A nanobody against a NifU family protein

We start with a nanobody that sits against its target, a NifU family protein, mainly through its long CDR3 loop, with CDR2 alongside.

The target sequence: MDEVSVAAAVEELRRPLRADGADLVLVRADPRTALVELRLELDGVGCAECILPPERLAEVVADVLRRGIPQEFELVLHDPRIPPA

The starting nanobody: QVQLVESGGGSVQAGGSLRLSCAASGSISSFNAMAWFRQAPGKGREGVAVIFETTTYADAVKGRFTISQDNAKNTLYLQMNSLKPEDTAMYYCAASFILLSKRQLFREDFYDYWGQGTQVTVSS

Here is the predicted structure of the unmutated complex.
Amino acid sequence: MDEVSVAAAVEELRRPLRADGADLVLVRADPRTALVELRLELDGVGCAECILPPERLAEVVADVLRRGIPQEFELVLHDPRIPPA
Amino acid sequence: QVQLVESGGGSVQAGGSLRLSCAASGSISSFNAMAWFRQAPGKGREGVAVIFETTTYADAVKGRFTISQDNAKNTLYLQMNSLKPEDTAMYYCAASFILLSKRQLFREDFYDYWGQGTQVTVSS
């Protein structure tokens, strides 16, 4: 997977998130394991429940990344709204 | 590469109905939001109706307009009933892949795909 494509796709998602006071952090992109690891940041958000529910948000994030990243990869998205196991 | 083309505009008397269509050159099921906006002469562009998880309408059109989509035909619709002279505007179809929040529904800056518009004129 191409690091430039990963960074560009993530930046596209950051634009609407920052508009609500949220953000998306690229934790790592590992081409050896084809892993993209992201963390949703909600510290500045005024209305966390206005953002898509965790399951739906993960689907949209995956769809945007698939459009922007030509290679196969596995997504890990850390969403603070999901309680720890 | 996605193109949106509106049709169905025209002139109608107050109280009449029109149905707008927006044909897409790519699959509309890929968009996570599709919307109709309108712009009257000398005014800013305003949101009319959005499909994002559910449907949402501007207060001025609630109960009179219905947004819908047909994924098999790659087409978005706006059924406009009980039309008023105040509904006179250029109507635009818009779409987004990246809309993530219920607070963004009528923010035109989060819609990256736009049609050229179709004119609706409602005479008294």
């Amino acid at each position: 997977m191409d690091e430039v494509s990963v960074a560009a796709a993530v930046e596209e998602l950051r634009r609407p998130l920052r508009a609500d006071g949220a953000d998306l952090v690229l934790v790592r992109a590992d081409p050896r394991t084809a892993l993209v690891e992201l963390r949703l940041e909600l510290d500045g958000v005024g209305c966390a429940e206005c953002i898509l529910p965790p399951e739906r948000l993960a689907e949209v994030v995956a769809d945007v990344l698939r459009r922007g990243i030509p290679q196969e990869f596995e997504l890990v998205l850390h969403d603070p709204r999901i309680p720890p196991a | 590469q996605v193109q949106l083309v509106e049709s169905g505009g025209g002139s109608v008397q107050a109280g009449g109905s029109l149905r707008l269509s927006c044909a897409a050159s790519g699959s509309i099921s890929s968009f996570n939001a599709m919307a109709w906006f309108r712009q009257a002469p000398g005014k800013g562009r305003e949101g009319v109706a959005v499909i994002f998880e559910t449907t949402t309408y501007a207060d001025a059109v609630k109960g009179r307009f219905t947004i819908s989509q047909d994924n098999a035909k790659n087409t978005l619709y706006l059924q406009m009933n009980s039309l008023k002279p105040e509904d006179t505007a250029m109507y635009y179809c818009a779409a987004s892949f990246i809309l993530l929040s219920k607070r963004q529904l009528f923010r035109e800056d989060f819609y990256d795909y736009w049609g050229q518009g179709t004119q609706v004129t409602v005479s008294s």

Numbering runs sequentially along each chain, without an antibody scheme. In CDR3, the binder's Leu100 lies against the target's Pro16, Leu17, Leu57 and Val60, while its Phe110 covers Arg15, Pro16 and Ala19. The loop also forms backbone hydrogen bonds with the target's Cys50 and Leu52. From CDR2, Glu53 makes a salt bridge with the target's Arg56.

Every structure and effect here is a computed prediction, with no experimental test behind it. Each swap is made in the binder, and each design is compared with the best design so far.

We begin in CDR3 with F97H, which is predicted to be tolerated, leaving binding about the same. Phe97 rests against the target's Arg67, and histidine does too. A flat ring of either kind seems able to serve that arginine, but with nothing gained, we keep phenylalanine.

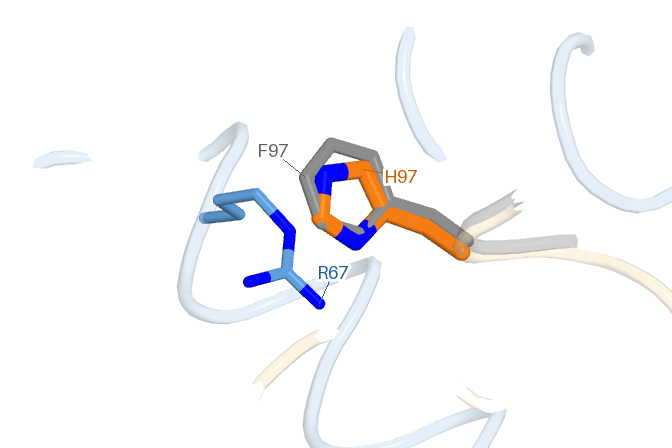
F97H beside the target's Arg67, with the old side chain gray, the new one orange and target residues blue. Dashes in these pictures mark polar contacts in a single prediction; the text counts only contacts that most of the models share.

Next come two CDR3 swaps together, L100D and F110S, and they are predicted to diminish binding severely. The design has no reliable pose, so we cannot read its contacts. Both swaps replace a hydrophobic side chain near the target's Pro16 with a smaller polar one, which plausibly costs nonpolar contact, though we cannot divide the blame.

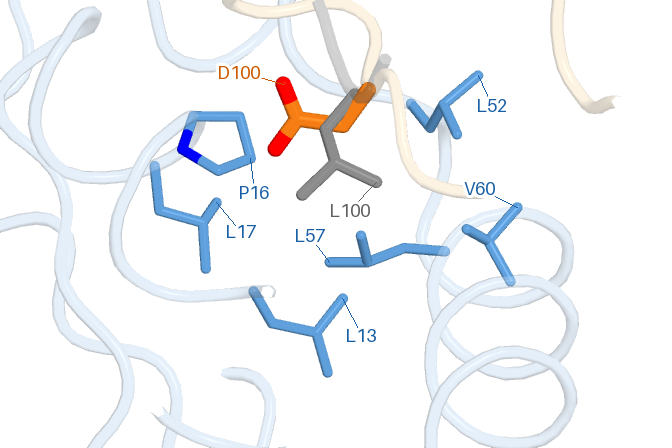
L100D laid onto the earlier design's pose, near the target's Pro16, Leu17, Leu57 and Val60.

R103D, also in CDR3, is predicted to be damaging. Like the arginine, Asp103 touches the target's Cys50, and the binder's Ser101 now does as well. But the swap brings a negative charge close to the target's Asp20, and repulsion between them is the likely cost.

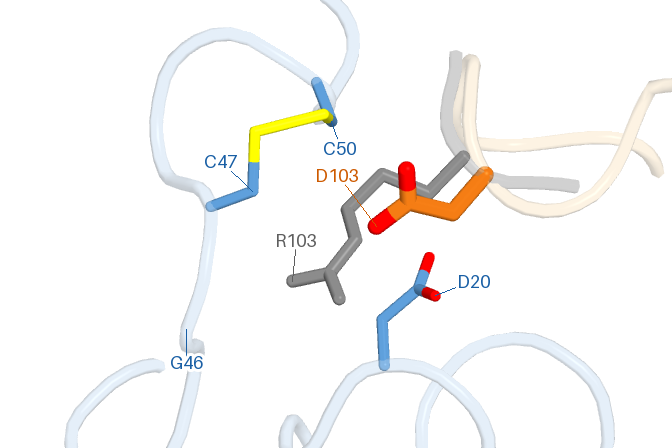
R103D with the target's Asp20, Cys47 and Cys50.

One position back, K102P is predicted to diminish binding. Lys102 makes a backbone hydrogen bond with the target's Cys50, whereas proline only leans against that residue. Proline has no amide hydrogen and restricts the backbone, and either feature could explain the missing bond.

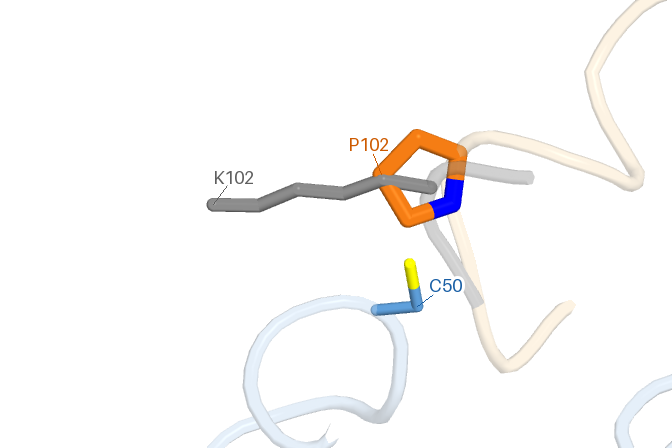
K102P next to the target's Cys50.

For L99G in CDR3, the prediction is a large loss of binding. Leu99 only grazes the target's Leu52, yet with glycine the binder has no dependable pose. Direct contacts do not explain this. Perhaps leucine supports the loop's shape, and glycine leaves it too flexible.

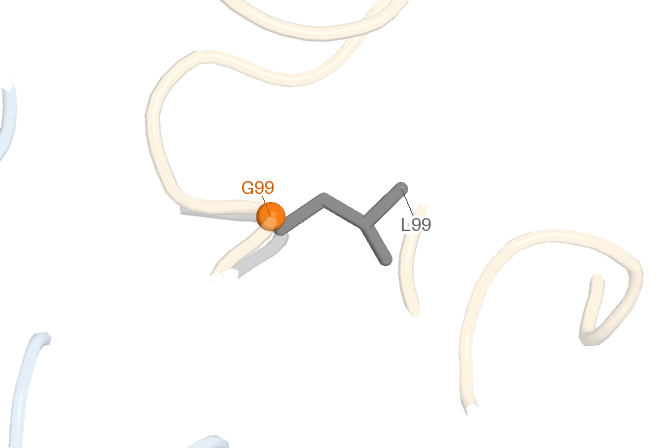
L99G, with no target residue close enough to be drawn.

Now F97H returns alongside E108P, and the pair is predicted to be tolerated, with no real change. His97 again meets the target's Arg67. Further along CDR3, neither glutamate nor proline at 108 holds a lasting contact with the target, which may be why that swap passes unnoticed. Neither is carried forward.

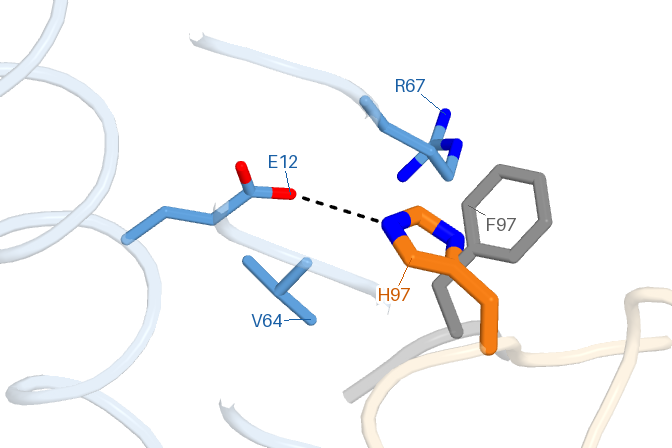
F97H near the target's Glu12, Val64 and Arg67.

With L100Y, binding is predicted to diminish. Leucine fits against the target's nonpolar patch around Leu17 and Val60, while the tyrosine design cannot be placed with confidence. A long, rigid ring ending in a hydroxyl may be hard to accommodate there.

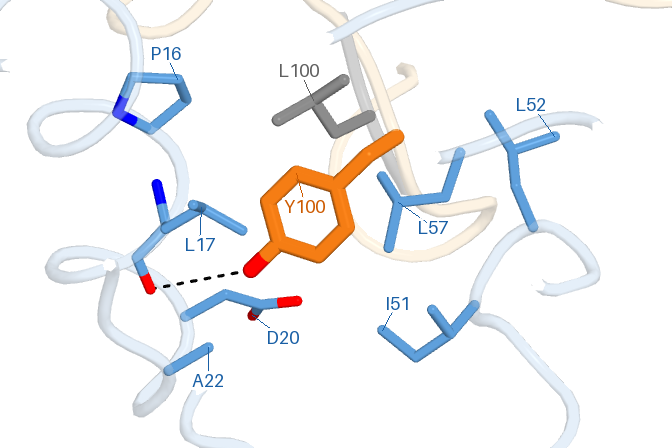
L100Y among the target's Pro16, Leu17, Asp20, Ile51 and Leu57.

Over in CDR2, F52Y is predicted to be damaging. Either ring lies against the target's Leu52, but in CDR3, Ile98 loses contact with the target's Glu12, and Phe110 with its Arg15. The added hydroxyl may shift how the whole nanobody sits.

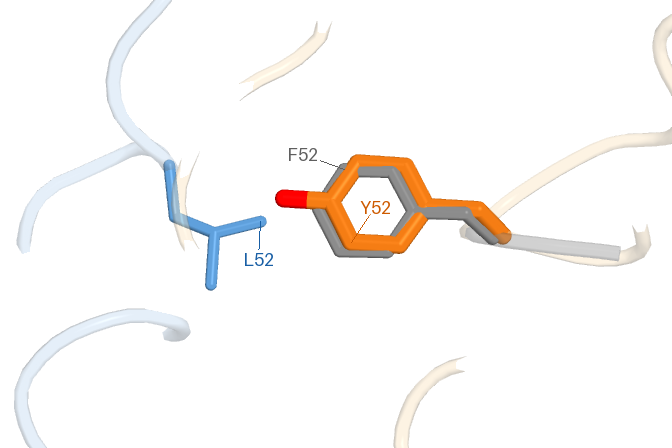
F52Y against the target's Leu52.

Back in CDR3, Q104L is predicted to boost binding. Glutamine hydrogen-bonds to the backbone of the target's Pro16. Leucine gives up that bond and packs against Pro16 and Ala19 instead. Covering this nonpolar face of the helix appears to be worth more than the polar contact. This becomes the best design so far.

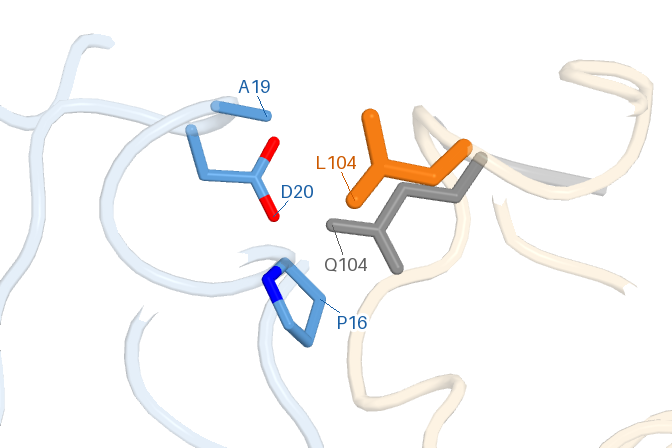
Q104L by the target's Pro16, Ala19 and Asp20.

On that background, R103S is predicted to be advantageous. With Leu104 in place, Arg103 forms a salt bridge with the target's Asp20. Serine replaces it with a hydrogen bond and stays against Cys50, which the binder's Ser101 now touches too. Recall the aspartate we tried here: a small, neutral donor may satisfy Asp20 without either repulsion or arginine's bulk. We carry Ser103 forward with Leu104.

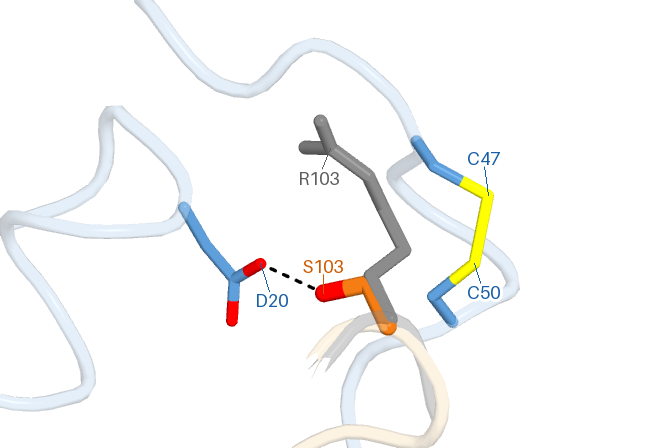
R103S with the target's Asp20, Cys47 and Cys50.

Combining K102E and F110Y in CDR3 is predicted to diminish binding. Glu102 keeps the backbone bond to the target's Cys50, and Tyr110 still covers Arg15, Pro16 and Ala19. Elsewhere, Leu100 regains contact with the target's Pro16, but Ile98 leaves Glu12 and Leu104 leaves Asp20. The loop seems to resettle, and neither swap can be singled out.

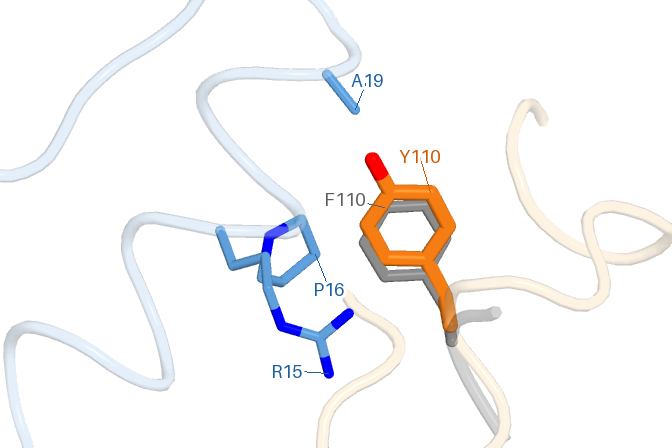
F110Y over the target's Arg15, Pro16 and Ala19.

F97Y together with L100W is predicted to be highly damaging. Tyr97 stays on the target's Arg67. Trp100 keeps the backbone bond to Leu52, hydrogen-bonds to the backbone of Pro16 and spreads onto Asp20, Ala22, Ile51 and Leu57, though it leaves Val60. Meanwhile the binder's Leu104 loses the target's Ala19. The large ring may crowd the loop, although the swap at 97 could contribute.

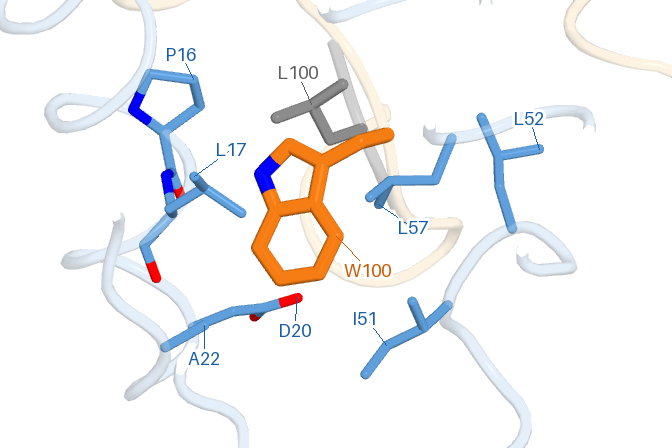
L100W among the target's Pro16, Leu17, Asp20, Ala22, Ile51 and Leu57.

L104A is predicted to diminish binding sharply. Leucine spans the target's Pro16, Ala19 and Asp20, and alanine holds on to none of them. The binder's Ile98 and Asp112 also move away from the target's Glu12. Being nonpolar is apparently not enough at 104, where the side chain needs reach as well.

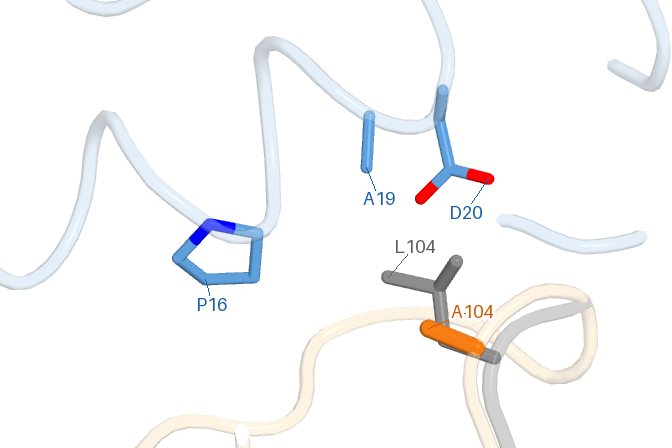
L104A facing the target's Pro16, Ala19 and Asp20.

At CDR3 position 101, S101N is predicted to be damaging. Asparagine preserves the hydrogen bond to the target's Asp20 and the contact with Ile51, but it loses Cys50, as does the binder's Ser103. Ile98 comes off the target's Glu12 and Pro16, although Leu100 picks up Pro16. The same bond from a larger side chain seems to disturb the surrounding fit.

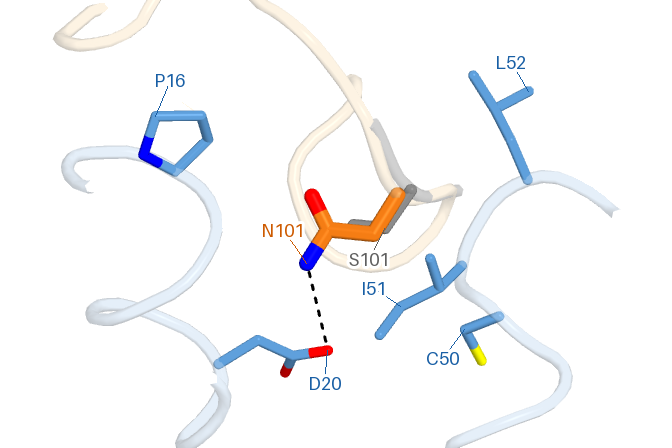
S101N near the target's Asp20, Cys50 and Ile51.

A steep drop in binding is predicted for L100K. Leucine's contacts with the target's Leu17 and Val60 give way to a design with no trustworthy pose. Lysine would bring a charge into nonpolar surroundings, which is probably costly whichever sign the charge has.

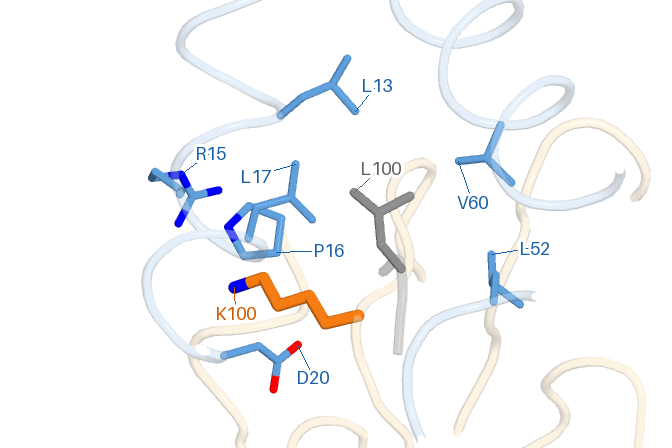
L100K laid onto the earlier design's pose, near the target's Pro16, Leu17, Asp20 and Val60.

L100P paired with D112Q, both in CDR3, is predicted to boost binding. Pro100 keeps the target's Leu17 and the backbone bond to Leu52, exchanging Val60 for Pro16. Asp112 had a salt bridge with the target's Arg15 but also sat near the like-charged Glu12, and glutamine has neither interaction. The binder's Phe97 now reaches Glu12 and Val64. A compact ring that stiffens the loop could help, as could relief from repulsion, and we cannot separate them. Both swaps join the best design so far.

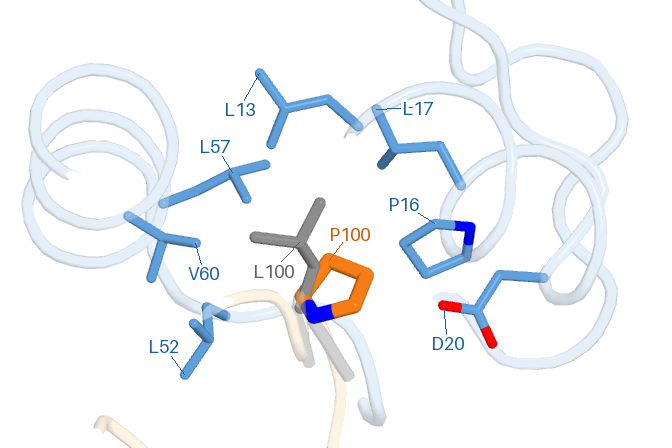
L100P among the target's Pro16, Leu17, Leu52 and Val60.

At the end of CDR3, Y113Q is predicted to be tolerated, with binding essentially level. Tyrosine only brushes the target's Arg67, and glutamine makes no persistent contact. There seems to be little at stake in this contact, and Tyr113 stays.

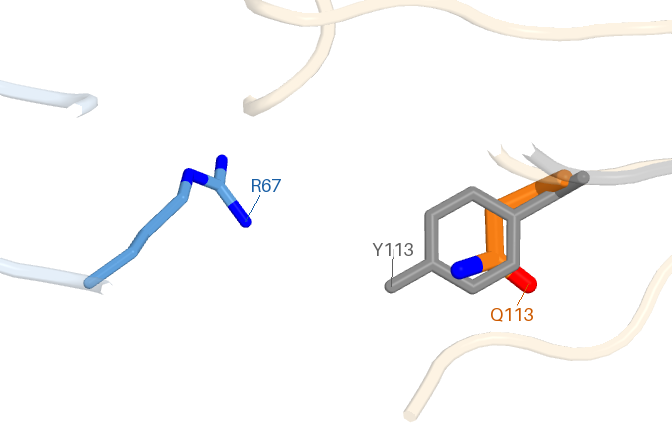
Y113Q near the target's Arg67.

The pair F97L and P100F is predicted to be severely damaging. Leu97 retains the target's Arg67 but lets go of Glu12 and Val64. Phe100 keeps proline's contacts and extends to Leu13, Leu57, Val60 and Val61. As with tryptophan, a broader footprint at 100 does not bring a better design. Crowding there, lost rigidity or the shrunken contact at 97 could each be responsible.

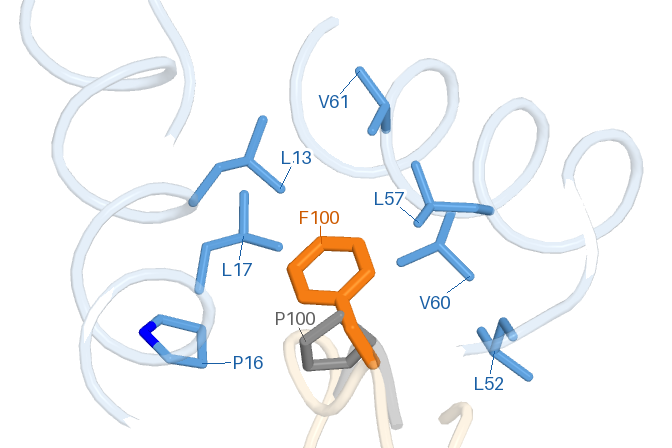
P100F among the target's Leu13, Pro16, Leu17, Leu57, Val60 and Val61.

In CDR1, S30N is predicted to leave binding about unchanged. Ser30 hydrogen-bonds to the target's Arg67 through both its backbone and its side chain, and asparagine keeps only the backbone bond. The side-chain bond therefore seems to add little. We keep serine.

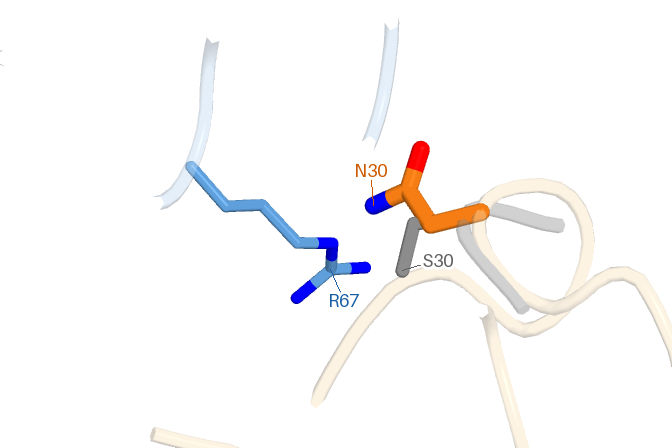
S30N beside the target's Arg67.

The best design overall carries L100P, R103S, Q104L and D112Q. It has a confidently modelled interface and is predicted to bind far better than the starting nanobody.

Its sequence: QVQLVESGGGSVQAGGSLRLSCAASGSISSFNAMAWFRQAPGKGREGVAVIFETTTYADAVKGRFTISQDNAKNTLYLQMNSLKPEDTAMYYCAASFILPSKSLLFREDFYQYWGQGTQVTVSS

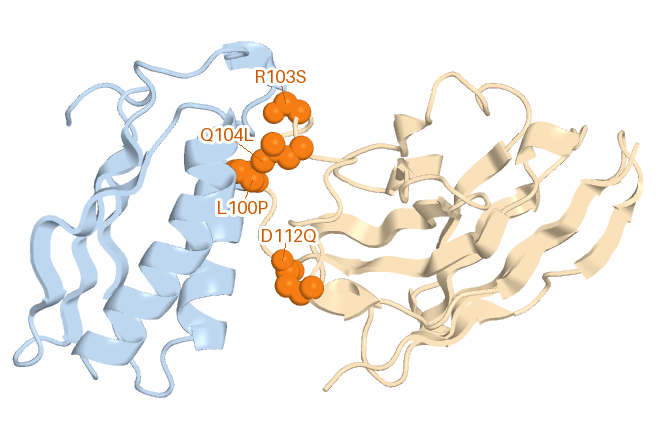
The whole final complex, with the target pale blue, the binder pale orange and the side chains changed from the start as orange spheres.

So what does this target want? The predictions favor nonpolar cover for its helix around Pro16, Leu17 and Ala19, supplied by the binder's Ile98, Pro100, Leu104 and Phe110. Position 104 needs a hydrophobic side chain with leucine's reach. Position 100 does best with something compact and nonpolar, either leucine or, in company with Gln112, proline. Every design with a charge or an aromatic ring at 100 is predicted to fare worse, though several carry a second swap.

Around the target's Asp20 and Cys50, the predictions favor small, neutral hydrogen-bond donors, the serines at 101 and 103, with a residue between them that preserves the backbone bond to Cys50. Toward the edges, they favor a ring at 97 against the target's Arg67 and phenylalanine at 52 against its Leu52, with Glu53 still paired to Arg56. The swaps they steer us away from are a negative charge at 103, a larger side chain at 101, proline at 102, alanine at 104, tyrosine at 52, and glycine at 99, a position that seems to matter even though it hardly meets the target.